The binder covers a face of the signal recognition particle 19 kDa protein from Ignisphaera where strands, loops and short stretches of helix meet. This surface mixes hydrophobic and aromatic side chains with many lysines and arginines. Nothing here has been made or tested in the lab: the structures and the effects on binding are all predictions.

Target sequence: MDAIMDVKILWMHYFDCSLPRRLGRKLPKHLCIERPKPDEILDACKEIGISCEYLENKKYPRIWYKLSGMILAHTAERKYQLLKKIAVIMLKRRRSKTST

The starting design is a 93-residue minibinder: GVAAVERELSAFIEATMRAQRAALAADPHVDPYDVEMERQNRIDVAMFEAHQRFWAGFSPDEQRRFNEMQGRLHELANAIGYDAVEAHKRRNQ

Predicted starting complex, target first:
């Protein structure tokens, strides 16, 4: 019970613009990320100030269909709010990279 | 075996639906997607913990069946949760 409140599981596909919602995307198109990378999520975690760990699917055989890997986030923040915060940071960082 | 874990996870999923309905009924102003996302997280954690407890002890055939079972339950659990959220929104317009 306590572990559920303090751990949020974030699948890479939650953020992925290339996927329809029926295949696991959890964010609307204006907040999604094209081909998200684990490091981008981990960097967003650092900016928010929470501990996150990436678990490669090779070490944790796929539990669900087409998973690319999962992030364990250690936080009491509610999952949907956390997803939105991470996506905003990821989008902001990608836009900065394409700036001249 | 795999069937016993399926029964345990199915019962847990049903319990999370009862908790979701109670949470939505208790506060008509709560964001139903927020409630549903927390429910999905509880299911994800339970499935991850079941994997941690049982995977190494399963034969390769059992591992294939375990993955297929978890995939079916995950898809079903998400679909029924989403449907319940949409029905709640219609009732509370």
């Amino acid at each position: 019970m306590d572990a559920i409140m303090d751990v949020k599981i974030l699948w890479m596909h939650y953020f992925d613009c290339s996927l329809p919602r029926r295949l696991g995307r959890k964010l609307p198109k204006h907040l999604c990320i094209e081909r998200p990378k684990p490091d981008e999520i981990l960097d967003a975690c650092k900016e928010i100030g929470i501990s996150c760990e990436y678990l490669e699917n090779k070490k944790y055989p796929r539990i669900w269909y087409k998973l690319s890997g999962m992030i364990l986030a250690h936080t009491a923040e509610r999952k949907y709010q956390l997803l939105k915060k991470i996506a905003v940071i990821m989008l902001k960082r990608r836009r900065s990279k394409t700036s001249t | 075996g795999v069937a016993a874990v399926e029964r345990e996870l199915s019962a847990f999923i049903e319990a999370t639906m009862r908790a979701q309905r109670a949470a939505l009924a208790a506060d008509p102003h709560v964001d139903p997607y927020d409630v549903e996302m927390e429910r999905q997280n509880r299911i994800d954690v339970a499935m991850f913990e079941a994997h941690q407890r049982f995977w190494a002890g399963f034969s390769p055939d059992e591992q294939r069946r375990f993955n297929e079972m978890q995939g079916r339950l995950h898809e079903l659990a998400n679909a029924i949760g989403y449907d319940a959220v949409e029905a709640h929104k219609r009732r509370n317009q």

Its second helix makes most of the contacts, running from Tyr33 and Asp34, beside the target's Arg78 and Tyr80, to Phe48, on a hydrophobic patch around the target's Ile9 and Met70. The third helix touches the target's Ile63 and Trp64. Each step mutates the baseline, meaning the best design so far, and is compared with it.

The first step, N41V+R42Q, is predicted to bind far worse, and no reliable pose emerges. Binder Asn41 normally hydrogen-bonds to the backbone of target Val7 and Ile9, and to Lys79, which a valine side chain cannot do. Binder Arg42 has no stable contact, so I suspect the asparagine, though the two are not separated.

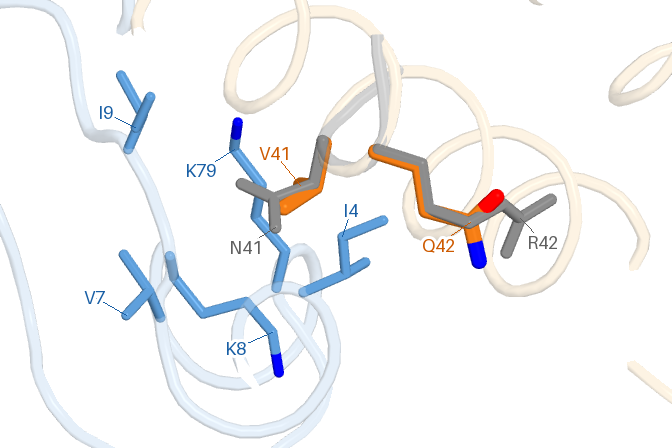
N41V+R42Q laid onto the earlier pose near target Val7, Lys8, Ile9 and Lys79, with old side chains gray, new ones orange and target residues blue. Each close-up shows one of several predicted models, with close polar atoms joined by dashes; the discussion ignores those that don't recur across predictions.

For F48A the predicted effect is negative. The binder's phenyl ring rests on target Ile9, Leu55, Tyr60 and Met70, whereas alanine only grazes Met70. Leaving that patch uncovered probably accounts for the loss.

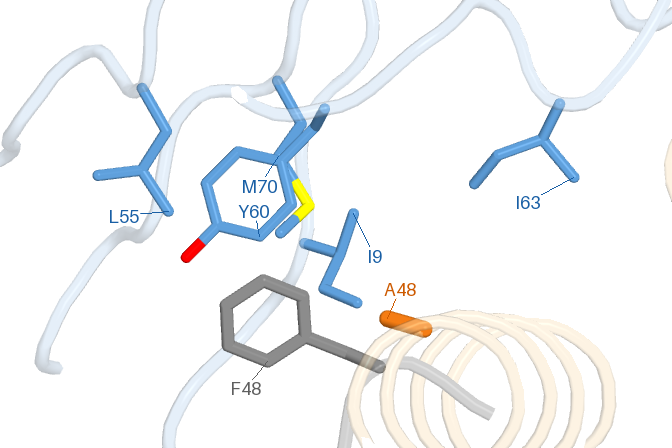
F48A with target Ile9, Leu55, Tyr60 and Met70.

M37W+V45W is computed to be strongly unfavorable, with no dependable placement of the binder. Its Met37 lies against target Lys26, Lys79 and Tyr80, and its Val45 against Ile4 and Ile9. Both sites are already occupied, so either bulky indole could keep the helix from seating.

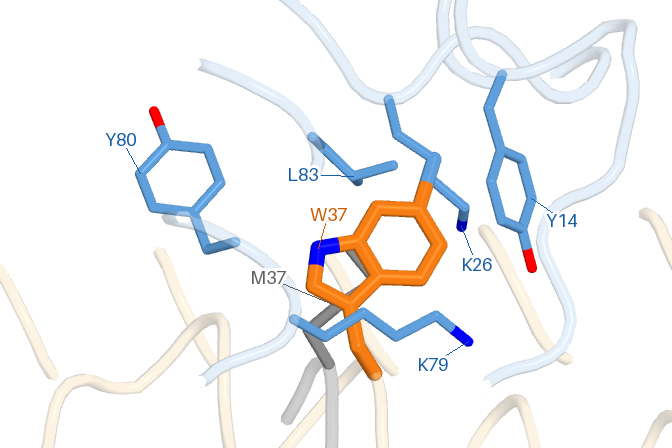
M37W with target Tyr14, Lys26, Lys79, Tyr80 and Leu83.

F66L leaves predicted binding about the same. Neither side chain at this third-helix position has a lasting contact with the target, and the starting design remains the baseline.

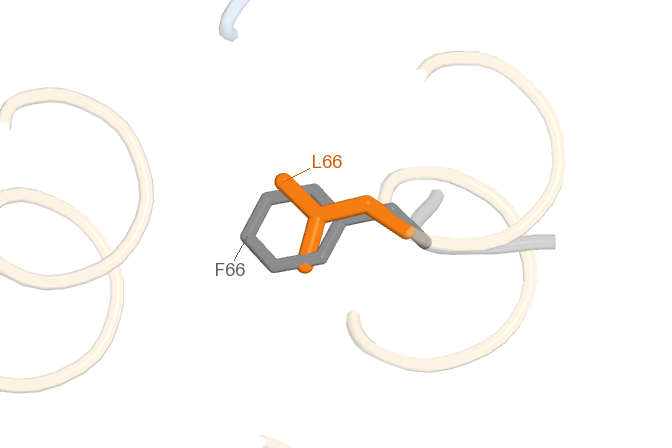
F66L, with no target residue close enough to draw.

D34W+N67E is predicted to bind much worse. Binder residue 34 trades a salt bridge with target Arg78 for packing on Tyr80, and binder Glu38 loses its salt bridge to target Lys8. Position 67 only brushes the target either way, so the lost charge pairs are the likelier cause.

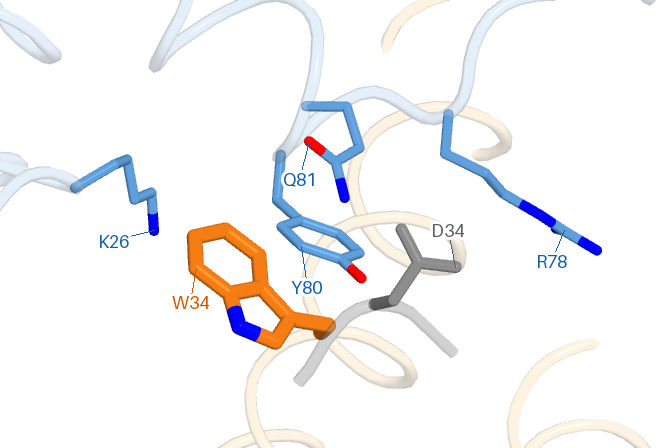
D34W with target Arg78, Tyr80 and Gln81.

With N41W+D44M the predicted effect is strongly negative, and the complex has no trustworthy pose. Along with the hydrogen bonds of its Asn41, the binder gives up Asp44, which bonds to target Tyr14 and pairs with Lys79. Larger, mostly nonpolar side chains would leave those polar groups poorly satisfied.

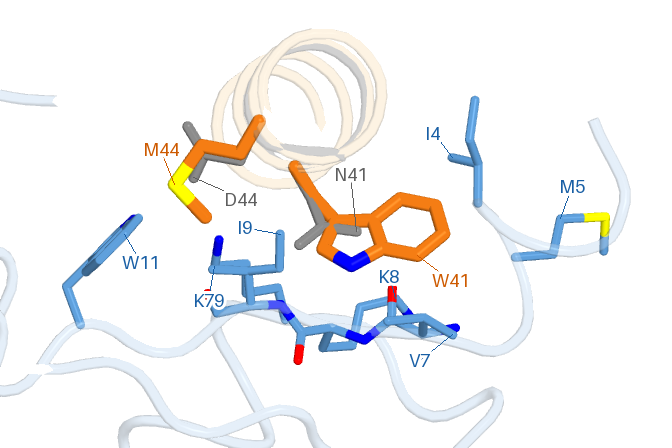
N41W+D44M laid onto the earlier pose near target Val7, Ile9, Trp11 and Lys79.

D34H+F48Y is computed to be unfavorable. Binder His34 hydrogen-bonds to target Arg78 but no longer forms a salt bridge. Binder Tyr48 keeps target Leu55 and Met70 and reaches Leu72, while leaving Ile9 and Tyr60. Either mutation could be responsible.

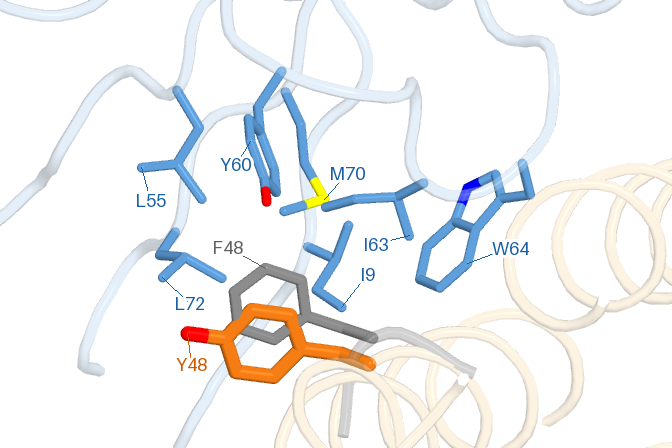
F48Y with target Ile9, Leu55, Tyr60, Met70 and Leu72.

D44E+F48S is predicted to bind better and becomes the baseline. The longer binder Glu44 stays on target Ile9 and Tyr14 and adds a hydrogen bond to Trp11, though the Lys79 salt bridge goes. Binder Asp34 picks up target Gln81. Ser48 hardly reaches the hydrophobic patch, so the new polar contacts may be making up for the missing ring.

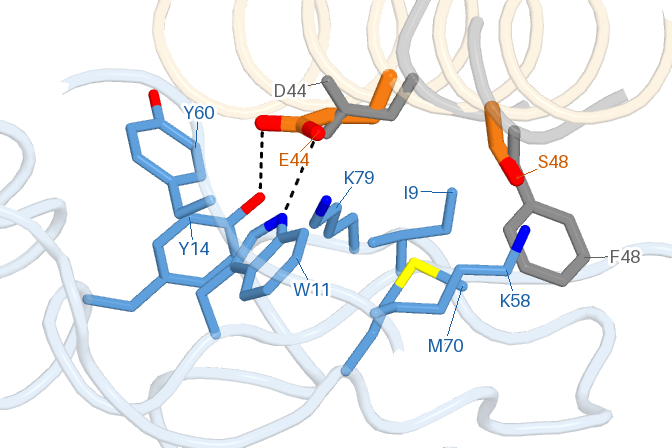
D44E+F48S with target Ile9, Trp11, Tyr14, Met70 and Lys79.

Q70M+Y82L has a large negative predicted effect. On the binder's third helix, residue 70 loosens its contact with target Pro61, and residue 82 loses a faint one with Arg21, Arg25 and Lys26. Binder Glu44 also comes off target Ile9. These modest changes do not readily explain so big a drop.

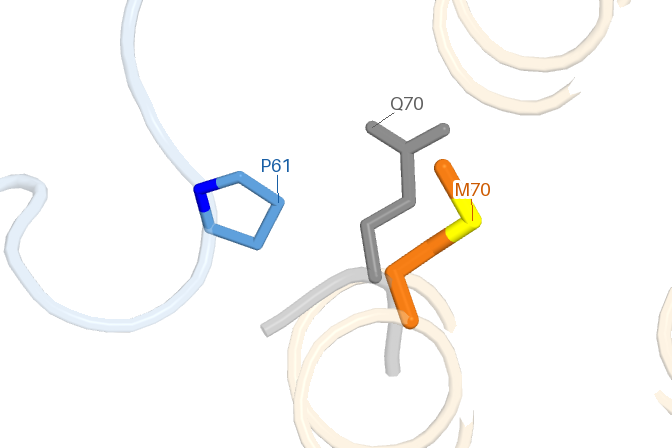
Q70M with target Pro61.

D34G+E44K+E75Y is computed to be highly unfavorable and yields no credible pose. Lys44 puts a positive charge on the binder near target Lys79, where an acid was accepting hydrogen bonds from Trp11 and Tyr14. Gly34 gives up the contact with target Gln81 and may weaken the binder's helix, while its Glu75 was only marginally involved. The charge reversal is a plausible cause but is not isolated.

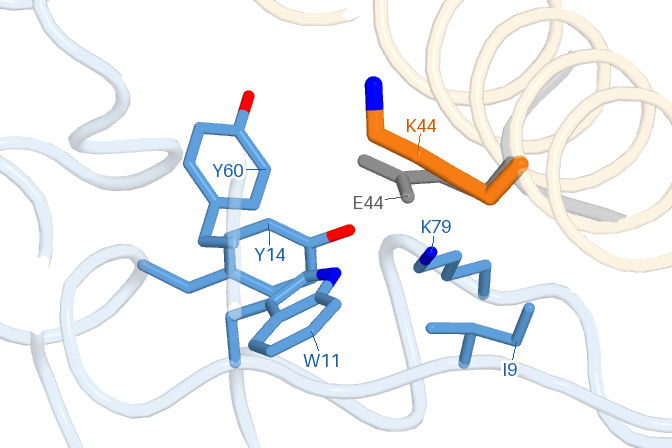
E44K laid onto the earlier pose near target Ile9, Trp11, Tyr14 and Lys79.

E44D+E75A+N78Q is predicted to bind far worse. The pose shifts, and binder residue 44 leaves target Ile9, Trp11 and Tyr14 to hydrogen-bond with Tyr65. The two third-helix positions had only slight contacts, so displacement of the central acid may matter most.

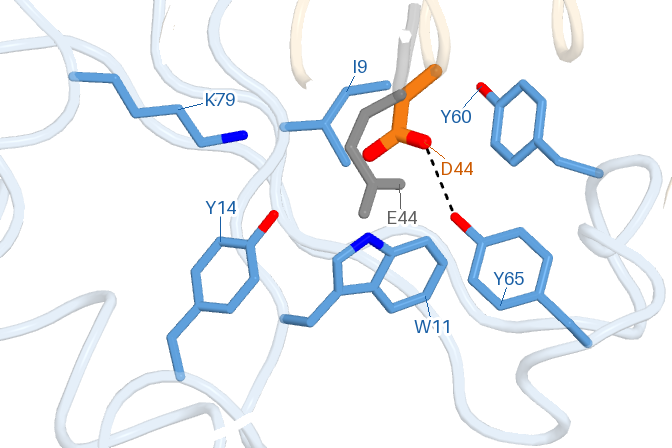
E44D with target Ile9, Trp11, Tyr14 and Tyr65.

For D34Y+E38L+V45L the predicted effect is again strongly negative, and the binder finds no convincing position. Its Glu38 had paired with target Lys8 and bonded to the backbone of Lys79, and leucine can do neither. Removing Asp34 takes another acid from this basic region, while Leu45 adds bulk against target Ile9.

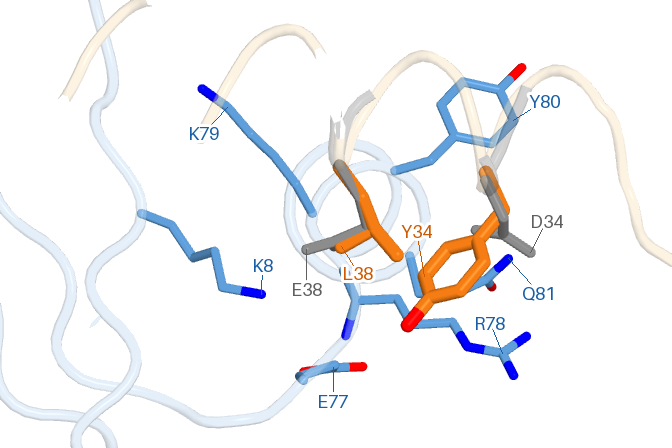
D34Y+E38L laid onto the earlier pose near target Lys8, Arg78, Lys79 and Gln81.

D34N+M37I is computed to be very unfavorable. Binder Ile37 keeps the methionine's neighbors, but Asn34 moves from target Gln81 to Arg78 and Tyr80, and the pose shifts. Despite new contacts elsewhere, binder Glu38 loses target Lys8 and binder Asn41 loses the Val7 backbone. Even conservative mutations here seem able to unseat the helix.

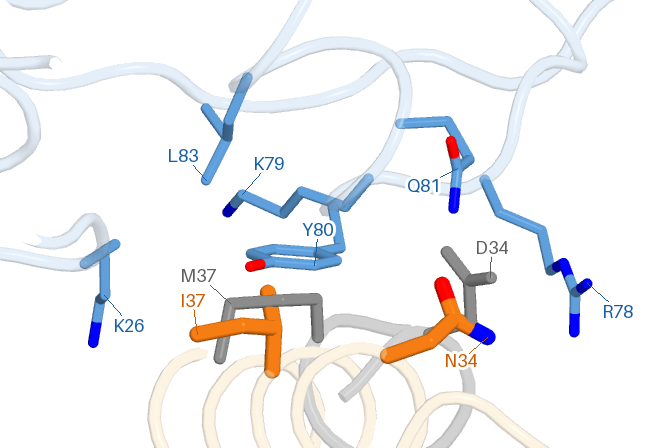
D34N+M37I with target Lys26, Arg78, Lys79, Tyr80 and Gln81.

E44D alone is predicted to bind much worse. The binder's shorter acid regains the salt bridge with target Lys79 but drops the hydrogen bond to Trp11. With serine at binder position 48, then, the glutamate matters, perhaps because it reaches that indole.

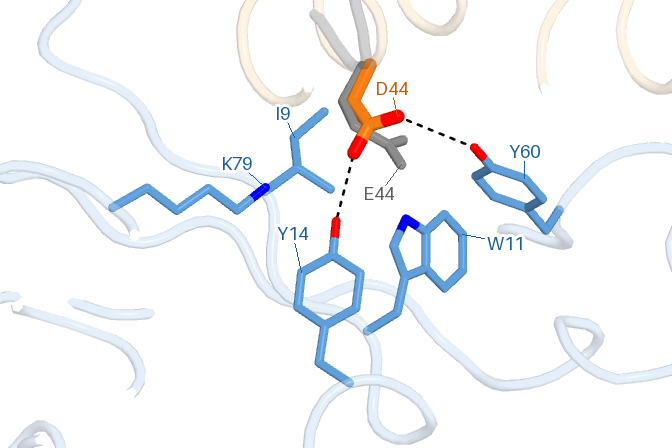
E44D with target Ile9, Trp11, Tyr14 and Lys79.

The predicted effect of S48Y is positive, and it joins Glu44 in the baseline. Where serine barely made contact, the binder's tyrosine lies against target Leu55, Lys58 and Met70, and binder His51 and Gln52 gain hydrogen bonds to that lysine. Covering the patch again appears to outweigh losing the salt bridge from binder Glu38 to target Lys8.

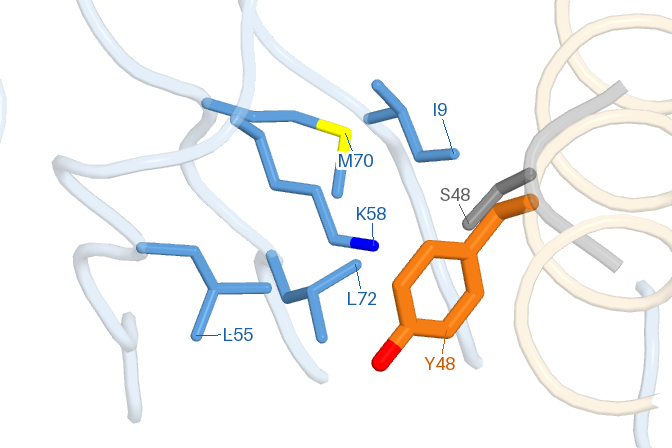
S48Y with target Leu55, Lys58 and Met70.

D31E+V45L+R72L is computed to be strongly unfavorable. On paper it looks reasonable: binder Leu45 adds target Val7 to its Ile9 contact, and replacing binder Arg72 removes a like charge near target Arg62. However, binder residues 31 and 34 leave target Tyr80, Glu38 leaves Arg78, and His51 leaves Lys58. The larger leucine may be displacing the helix, but the contacts do not settle it.

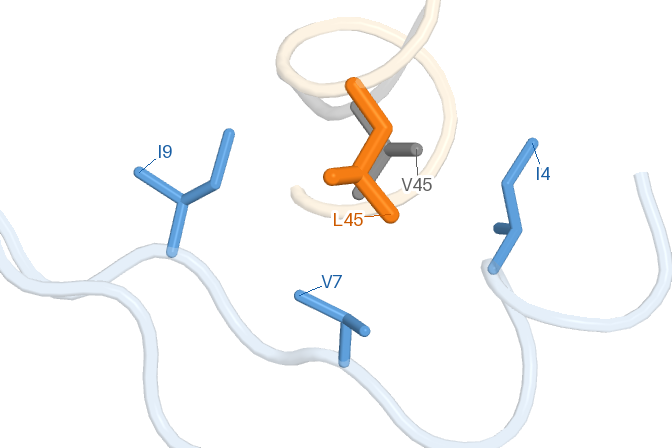
V45L with target Ile4, Val7 and Ile9.

R39Y+E44D+F66L is predicted to bind better and is carried forward. In a shifted pose, binder Asp44 holds target Trp11, Tyr14 and Lys79 at once. Binder Tyr33 gains target Arg21, Glu36 pairs with Lys26 and Met37 reaches Tyr14, although the hydrogen bonds to Lys58 go. Binder positions 39 and 66 make no steady contact, so any contribution is presumably indirect. No single mutation can take the credit, but the preferred length of the acid evidently depends on its context.

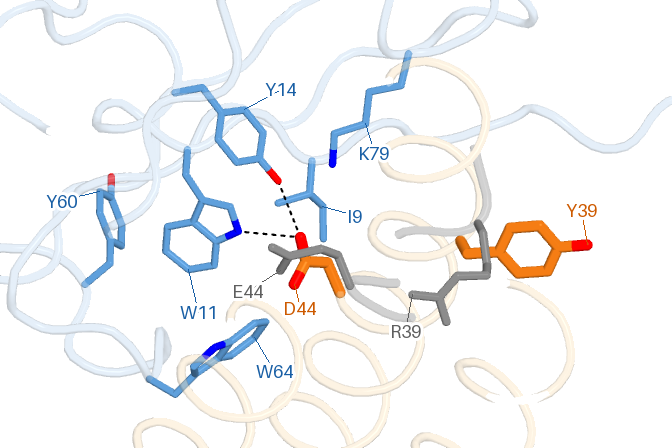
E44D and R39Y with target Ile9, Trp11, Tyr14 and Lys79.

That design is the best of the run, with a confidently modelled interface, and is predicted to bind far better than the start. Its net mutations are R39Y+F48Y+F66L, since position 44 has returned to aspartate.

Final sequence: GVAAVERELSAFIEATMRAQRAALAADPHVDPYDVEMEYQNRIDVAMYEAHQRFWAGFSPDEQRRLNEMQGRLHELANAIGYDAVEAHKRRNQ

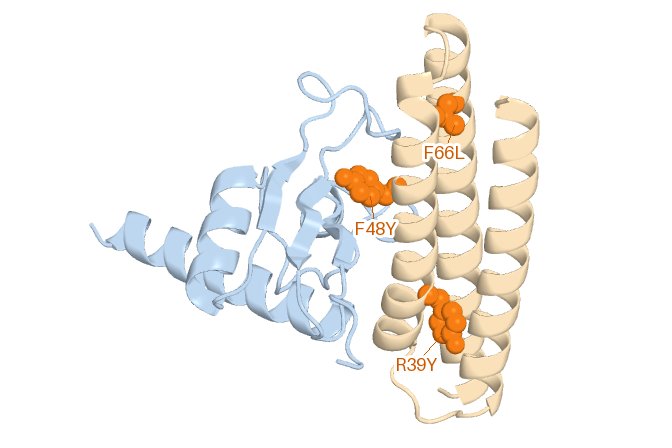
The final complex, with the target pale blue, the binder pale orange and side chains that differ from the start as orange spheres.

For this target, the predictions favor a helix with a polar center. That means the binder's Asn41 bonded to the backbone of target Val7 and Ile9, and an acid at 44 that reaches target Trp11 and Tyr14, ideally Lys79 too. At one end, they favor binder acids at 34, 36 and 38, facing target Arg78, Arg21, Lys26 and Lys79, with Met37 tucked among them. At the other, they favor Val45 on target Ile9 and an aromatic ring at 48, here tyrosine, over target Leu55, Met70 and Leu72. The third helix adds support, with His74 against target Trp11, Trp64 and Tyr65, and Tyr82 and Glu86 beside target Arg21.

The modelled results argue against replacing Asp34, Glu38 or Asn41, putting a nonpolar or positive residue at 44, or adding bulk at 37 and 45, though all of these were tried only alongside other mutations. Positions 44 and 48 are best judged together, with attention to whether the whole helix stays seated.